# Fitting a minibinder to an Algoriphagus lipocalin-like protein

The surface this binder covers is part helix, part strand and part loop. It belongs to a lipocalin-like domain-containing protein from Algoriphagus. The helices offer aliphatic side chains mixed with polar ones, the strands contribute several tyrosines, and the loops carry both charged and hydrophobic groups.

The target sequence: MRFLFLLILLIDPSALLGKWTLTFAEANFNLVNSAAFKSTPKDQQDEILEVNELYLNNAYYEFKKDTVYWTDVNAKEKEVVFKKGKWMIIGDTLRIFDYDKIYTYNYLIKLNGREDELQTRMIFPNGDIARSKETYKKE

The starting design, a helical minibinder of 90 residues: MDFEELKRKIQKVKKPTVEDLEQLIEVLKKAKSLEDLEESVDKLKKKNPNISAVVVAILPFIALQVRPERDYQAIKEVIKLLENLIKEKK

The two are predicted to dock like this:
Amino acid sequence: MRFLFLLILLIDPSALLGKWTLTFAEANFNLVNSAAFKSTPKDQQDEILEVNELYLNNAYYEFKKDTVYWTDVNAKEKEVVFKKGKWMIIGDTLRIFDYDKIYTYNYLIKLNGREDELQTRMIFPNGDIARSKETYKKE
Amino acid sequence: MDFEELKRKIQKVKKPTVEDLEQLIEVLKKAKSLEDLEESVDKLKKKNPNISAVVVAILPFIALQVRPERDYQAIKEVIKLLENLIKEKK
């Protein structure tokens, strides 16, 4: 198949350098607009919305040469958690090694350099790609 | 809500049978995201209203993970909890 040798998706790692803030989380957006969410008790709806807002307002990736910094949320304590790891690009896959968890996350990424936009879709451990994406904008 | 609170809430749900819980576990095994879970759970609730209270308990636990990578892990933890509950009923 000729697609094995096409250069179309060669992502230059230097294009990721810098800080990218979350602008859209499709899965979270779909959740809060779903019938299932609306049938959840109001106090739990309010908690989900609070934690979701904390994430949306504080989520970023900052890529330096060898190190990536990002954020997570502790839902119980309602706190932003700061994370650190190592990263690399393999084709169109962003691979992040989480120093705290001894885990490697894989994301299918798309960069739109004209709009300073990064899109990510998680690649699950079984190789399947998440339907929902997250969108980030460069600062 | 943490995992121990989820466990207590599920254990207090009345009337799901082993078969009800097995059906829910099969739905959860196929889910890879909150969207998959929402779609599959809505179908299952219509067919089997006995699991409705269990679903109402587990959805917020998963939703509170917020990051996609933790949704996958949270679903697996819920599966284990339900499997253990089935063993306790036998």
């Amino acid at each position: 198949m000729r697609f094995l040798f096409l250069l179309i998706l060669l992502i230059d790692p230097s294009a990721l350098l810098g800080k990218w803030t979350l602008t859209f989380a499709e899965a979270n957006f779909n959740l809060v607009n779903s019938a299932a969410f609306k049938s959840t008790p109001k106090d739990q709806q309010d908690e989900i919305l609070e934690v979701n807002e904390l994430y949306l307002n504080n989520a970023y990736y900052e890529f330096k040469k060898d190190t990536v910094y990002w954020t997570d949320v502790n839902a119980k304590e309602k706190e932003v958690v700061f994370k650190k790891g190592k990263w690399m690009i393999i084709g169109d896959t962003l691979r992040i090694f989480d120093y705290d968890k001894i885990y490697t996350y894989n994301y299918l990424i798309k960069l739109n350099g004209r709009e300073d936009e990064l899109q990510t879709r998680m690649i699950f451990p079984n190789g399947d790609i998440a339907r929902s994406k997250e969108t980030y904008k460069k600062e | 809500m943490d995992f121990e609170e989820l466990k207590r809430k599920i254990q207090k749900v009345k009337k799901p049978t082993v078969e009800d819980l097995e059906q829910l576990i099969e739905v959860l095994k196929k889910a890879k995201s909150l969207e998959d879970l929402e779609e599959s759970v809505d179908k299952l609730k219509k067919k089997n209203p006995n699991i409705s209270a269990v679903v109402v308990a587990i959805l917020p636990f998963i939703a509170l993970q917020v990051r996609p990578e933790r949704d996958y892990q949270a679903i697996k933890e819920v599966i284990k909890l339900l499997e253990n509950l089935i063993k306790e009923k036998k």

All structures and binding effects here are predicted by computer, not measured in a lab. Each mutant is made from, and compared with, the best design so far, called the baseline.

## 1. K9Y+A63Q

The binder's Lys9, in helix 1, only grazes the target's Gln44. Its Ala63, in helix 4, rests against the target's Leu31 and Ile48.

The interaction between the target and the K9Y+A63Q mutant is predicted to suffer badly. No reliable binding arrangement emerges, so there are no new contacts to read. Glutamine may be too large for the alanine's hydrophobic niche, but the two substitutions cannot be judged separately. The starting design remains the baseline.

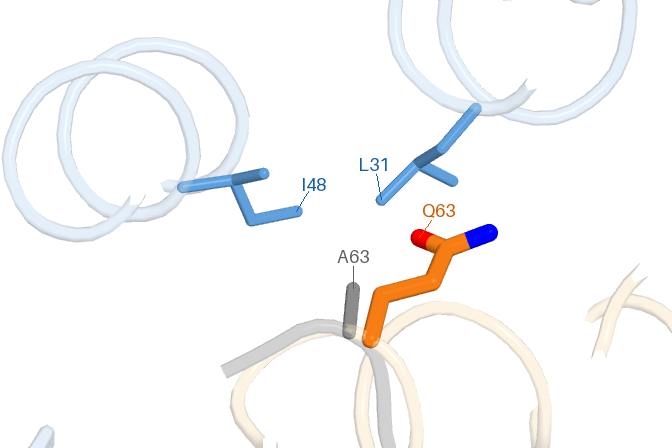
A63Q beside the target's Leu31 and Ile48, with the old side chain in gray, the new one in orange and target residues in blue. Dashes in these pictures mark polar contacts in a single prediction; only those that persist from model to model count as bonds in the text.

## 2. P60Y

Pro60, in binder helix 4, lies against the target's Gln44.

The predicted binding outlook for P60Y is positive. Tyrosine keeps that contact, reaches the target's Glu47 and Ile48, and hydrogen bonds to Glu47. A broad ring with a polar tip probably suits this mixed patch, and removing a proline may also help the helix. Although the binder's Val56 slips off the target's Pro41, P60Y joins the baseline.

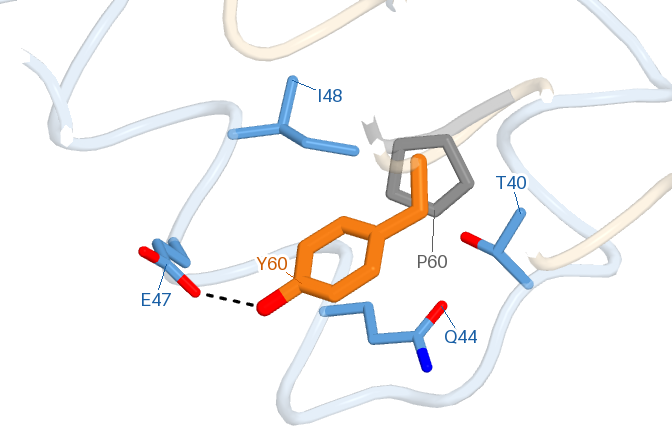
P60Y with the target's Thr40, Gln44, Glu47 and Ile48.

## 3. D2E+Q73Y

Consider D2E+Q73Y. Asp2, in the binder's opening loop, forms a salt bridge with the target's Lys76, while Gln73, in binder helix 5, brushes the target's Tyr103.

Relative to the baseline, predicted affinity is about the same. Glu2 touches Lys76 without the salt bridge, Tyr73 only skims the target's Pro125, and the binder's Leu59 loses the target's Ala36. Neither substituted position looks decisive, unless their effects cancel. Neither substitution is kept.

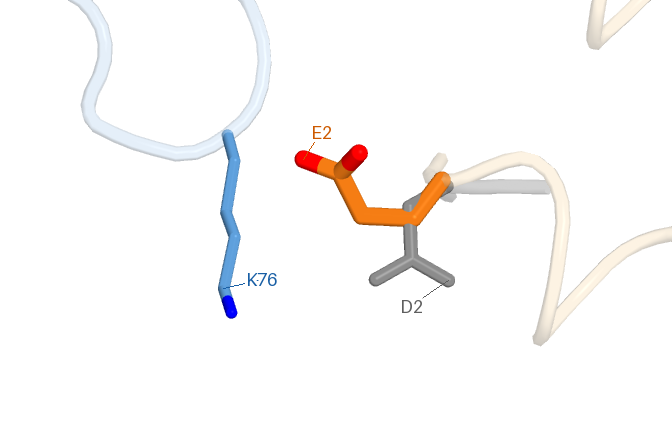
D2E beside the target's Lys76.

## 4. V66P

Val66, in the loop between binder helices 4 and 5, nestles against the target's Val51, Tyr55 and Val73.

The computed outcome of V66P for engagement of the target is a loss. Proline touches the same residues, so the cost may come from its constrained backbone shifting other parts of the binder. Binder Ala63 gains contact with target Leu31, but binder Glu35 and Leu59 lose their packing against target Arg131 and Ala36, respectively. Valine stays.

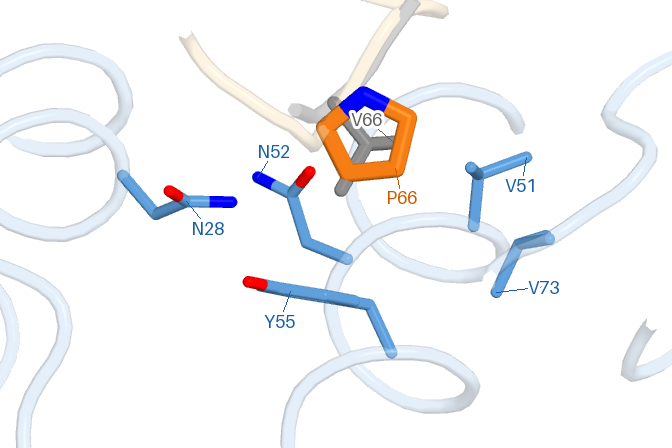
V66P among the target's Asn28, Val51, Asn52, Tyr55 and Val73.

## 5. L59F

Leu59, in binder helix 4, leans on the target's Ala36.

The modelled interaction with the target benefits greatly from L59F. Phenylalanine spreads across the target's Leu31, Ala36, Phe37 and Thr40. The likely reason is that its large, flat ring fills a mostly hydrophobic hollow that leucine only borders. A few contacts elsewhere are traded, and L59F is carried forward alongside P60Y.

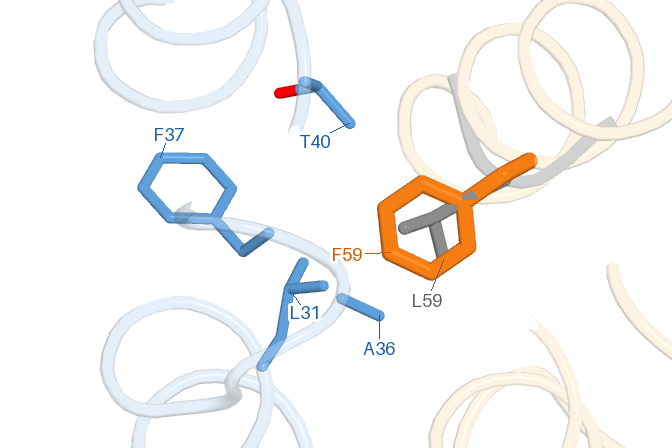
L59F with the target's Leu31, Ala36, Phe37 and Thr40.

## 6. A63L

The binder's Ala63, one helical turn from Phe59, touches the target's Leu31 and Ile48.

For A63L, the predicted binding outlook is strongly negative. Leucine meets the same partners while distant contacts rearrange: some appear, but binder Ser33 leaves target Phe124, and binder Glu35 loses its hydrogen bond to target Ser132. The extra bulk probably wedges the binder out of position. That would also fit the earlier mutant containing Gln63, suggesting that size is the issue even when the side chain is hydrophobic. Alanine stays.

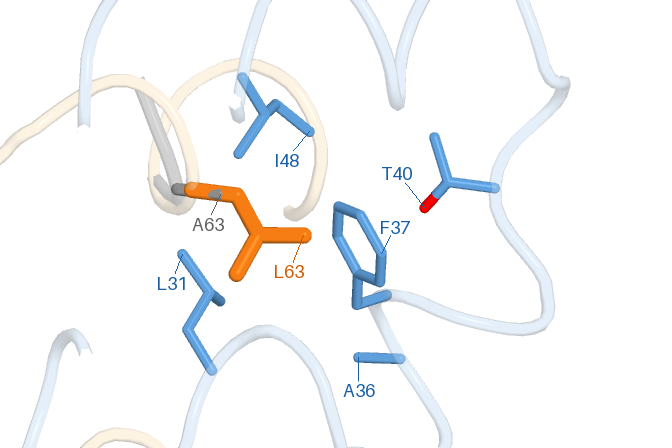
A63L with the target's Leu31, Ala36, Phe37, Thr40 and Ile48.

## 7. F59I

The binder's Phe59 covers the target's Leu31, Ala36, Phe37 and Thr40. Consider F59I, which replaces the ring with a branched aliphatic group.

Relative to the baseline, computed affinity is lowered. Isoleucine scarcely reaches Thr40, and the salt bridge from binder Glu39 to target Arg131 also goes. Leucine and isoleucine both fall short of phenylalanine, so this site seems to need reach and shape as well as hydrophobicity. Phe59 is retained.

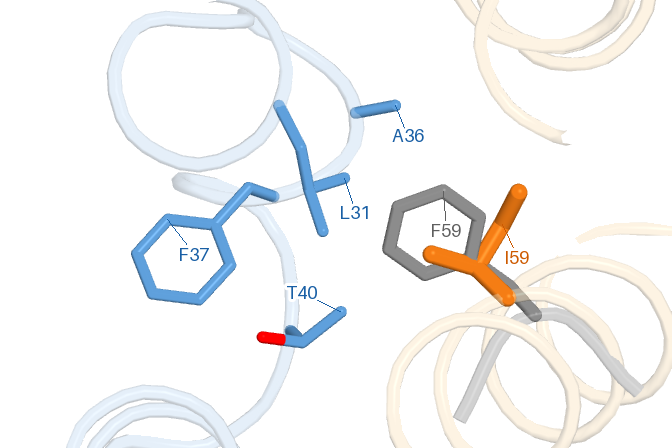
F59I with the target's Leu31, Ala36, Phe37 and Thr40.

## 8. E39D+V56T

Glu39, in binder helix 3, makes a salt bridge to the target's Arg131. Val56, in binder helix 4, has only glancing contact with the target's Pro41 and Gln44.

The predicted outcome of E39D+V56T for target engagement is an improvement. Thr56 settles against Pro41, while the shorter Asp39 has no lasting partner. Binder Glu35 now packs against Arg131 and hydrogen bonds to the backbone of target Ser132, giving up its bond to target Asn30. Binder Asp42 also meets target Ala35. The gain may come from this resettling, though neither substitution can claim it alone. Both enter the baseline.

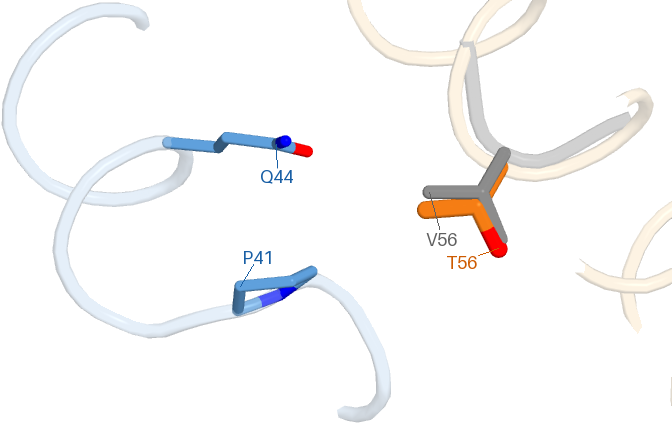
V56T beside the target's Pro41 and Gln44.

## 9. V66P

In the current baseline, the binder's loop residue Val66 contacts the target's Asn52 as well as Val51, Tyr55 and Val73.

The interaction between the target and this V66P mutant is expected to suffer. Proline loses Asn52 but keeps the others, and among several shifts elsewhere, binder Pro68 parts from target Phe124. A similar result on a different background supports the idea that proline restricts this loop unhelpfully. The baseline is unchanged.

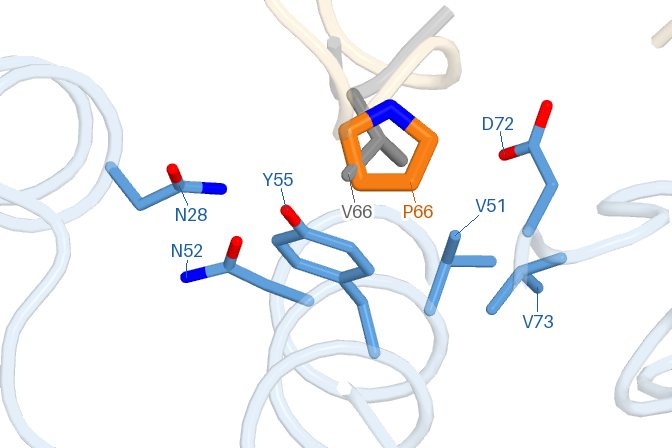
V66P with target residues including Val51, Asn52, Tyr55 and Val73.

## 10. Q73E

Gln73, in binder helix 5, sits just within reach of the target's Tyr103.

The computed binding outlook for Q73E is neutral. Glutamate makes the same faint contact, and its new charge apparently finds little to attract or repel at this edge of the interface. Gln73 stays.

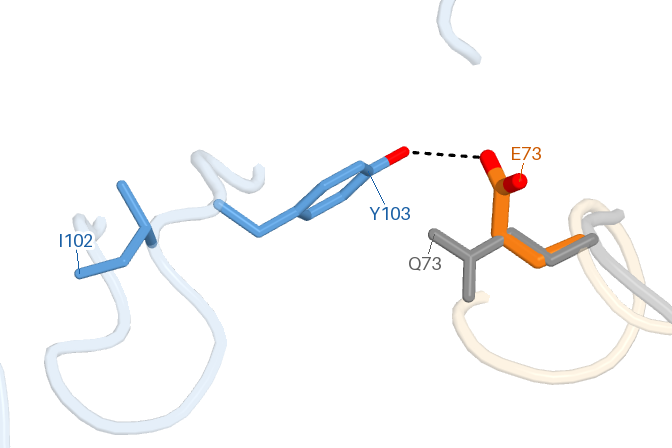
Q73E near the target's Ile102 and Tyr103.

## 11. L37I

Consider L37I, in binder helix 3, where Leu37 has no persistent contact with the target.

Predicted affinity is neither raised nor lowered to any clear degree. Isoleucine also stays clear of the target, so this conservative swap probably leaves the binding face intact. It is not adopted.

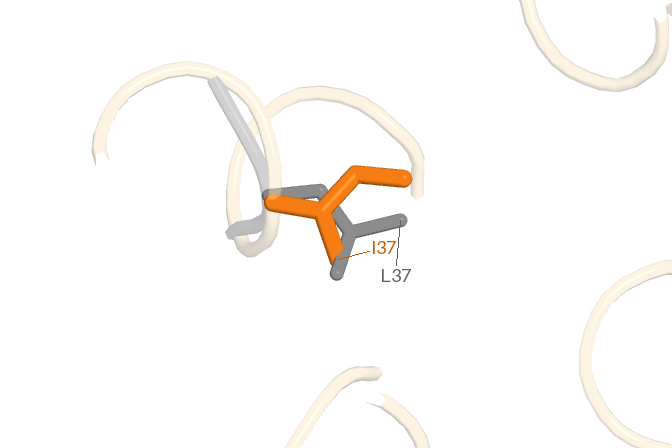
L37I, with no target residue close enough to be drawn.

## 12. D20N

Asp20 lies in binder helix 2 and has no regular partner on the target.

The modelled outcome of D20N for engagement is essentially no change. Asparagine finds no partner either, and the charge it removes is presumably too remote to matter. The baseline keeps Asp20.

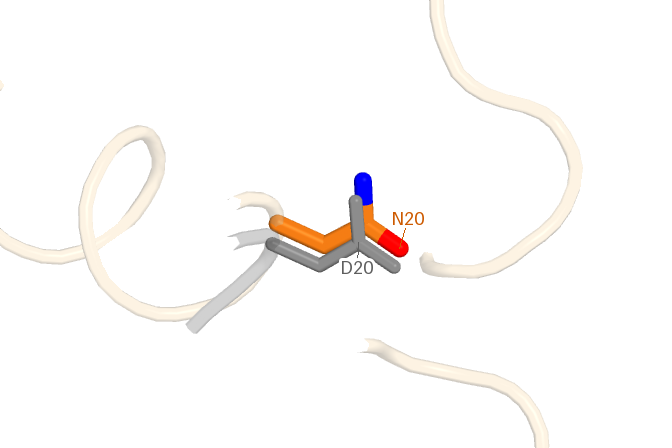
D20N, with no target residue near enough to show.

## 13. E69W

Glu69, in binder helix 5, lies against the target's Tyr105, Tyr107 and Met122, and hydrogen bonds to Tyr107.

The predicted interaction with the target suffers with E69W. Tryptophan gives up all these contacts and merely brushes the target's Lys101. Gains elsewhere, including a salt bridge from binder Asp39 to target Arg131, do not compensate. The site seems to suit a slender hydrogen bond acceptor better than a bulky ring, despite its aromatic lining. Glu69 stays.

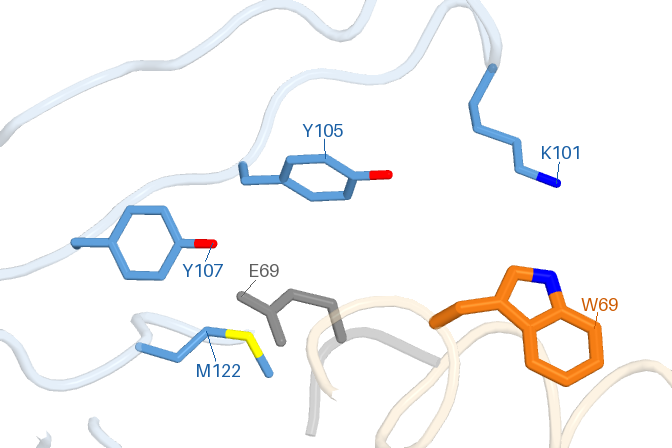
E69W with the target's Lys101, Tyr105, Tyr107 and Met122.

## 14. S33H

Ser33, in the loop before binder helix 3, touches the target's Phe124.

The predicted binding outlook for S33H is neutral. Histidine touches Phe124 too and picks up nothing else, suggesting that there is room for a ring but little to gain from it. Serine remains.

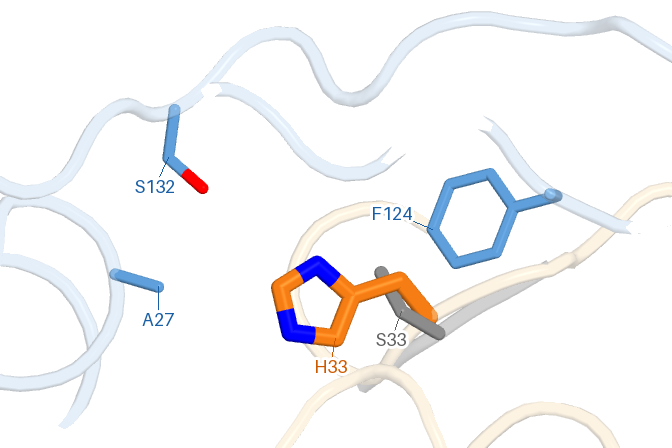
S33H near the target's Ala27, Phe124 and Ser132.

## 15. L64Y

Consider L64Y. Leu64, late in binder helix 4, rests on the target's Glu47 and Ile48.

Relative to the baseline, expected affinity is lowered. Tyrosine keeps Glu47 but exchanges Ile48 for the target's Ala75, hydrogen bonding to its backbone. Among other shifts, binder Tyr60 loses its hydrogen bond to Glu47, and binder Val66 leaves target Tyr55. The longer side chain probably costs its neighbors more than its new bond is worth. Leu64 is retained.

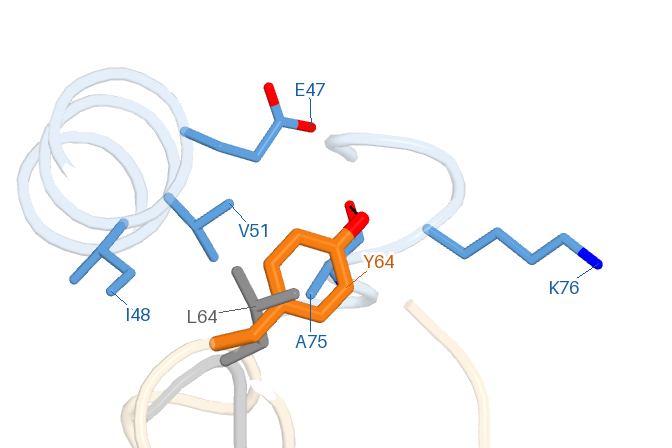
L64Y with the target's Glu47, Ile48, Val51, Ala75 and Lys76.

## 16. D42K+V66P

Asp42, in binder helix 3, touches the target's Ala35. The binder's Val66 sits against the target's Val51, Asn52, Tyr55 and Val73.

The predicted outcome of D42K+V66P for engagement is a loss. Lys42 holds no steady contact. Pro66 gains a backbone hydrogen bond to target Asn28 but loses Asn52, and binder Thr56 comes off target Pro41. Since V66P alone is unfavorable in the predictions, it could account for the result, leaving the effect of D42K unresolved. Neither is kept.

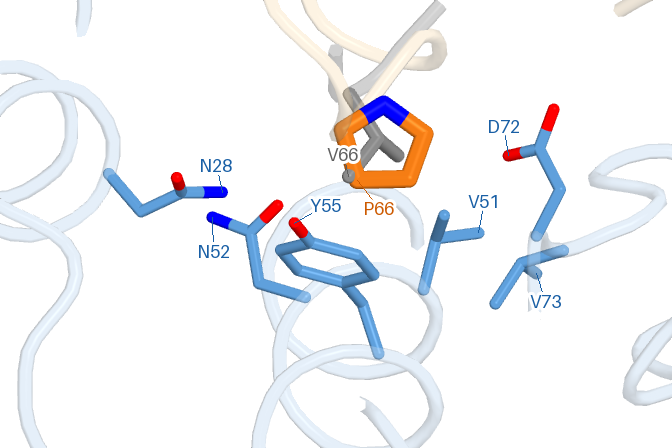
V66P with target residues including Asn28, Val51, Asn52, Tyr55 and Val73.

## What this target wants

The best design overall is E39D+V56T+L59F+P60Y. It is predicted to bind far better than the start, with a confidently modelled interface.

Its sequence: MDFEELKRKIQKVKKPTVEDLEQLIEVLKKAKSLEDLEDSVDKLKKKNPNISAVVTAIFYFIALQVRPERDYQAIKEVIKLLENLIKEKK

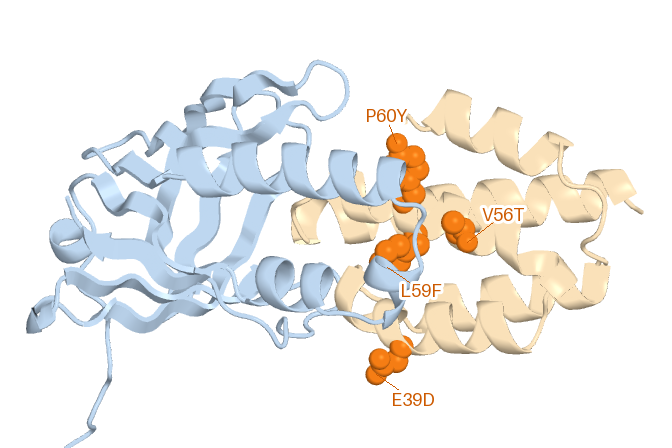
The whole final complex, with the target in pale blue, the binder in pale orange and the side chains changed by E39D+V56T+L59F+P60Y as orange spheres.

The predictions favor aromatic side chains at binder positions 59 and 60: phenylalanine against the target's Leu31, Ala36 and Phe37, and tyrosine across its Gln44, Glu47 and Ile48, with a hydrogen bond to Glu47. Nearby, they favor a small alanine at binder position 63, leucine at 64 and valine at 66. Asp39 and Thr56 are supported only as a pair.

Polar contacts extend this core. The binder's Glu69 hydrogen bonds to the target's Tyr107 and appears worth preserving. The model also shows binder Arg67 bonding to target Tyr55 and Tyr61, and binder Lys32, Asp36 and Arg70 forming salt bridges with target Asp128, Arg131 and Asp72, respectively, though no mutant tests these binder positions.

The substitutions tried at binder positions 2, 20, 33, 37 and 73 make little predicted difference. The predictions argue against leucine or isoleucine at 59, added bulk at 63, tyrosine at 64, proline at 66 and tryptophan at 69. They favor a larger side chain where it reaches more of the target while keeping the partners that position already has.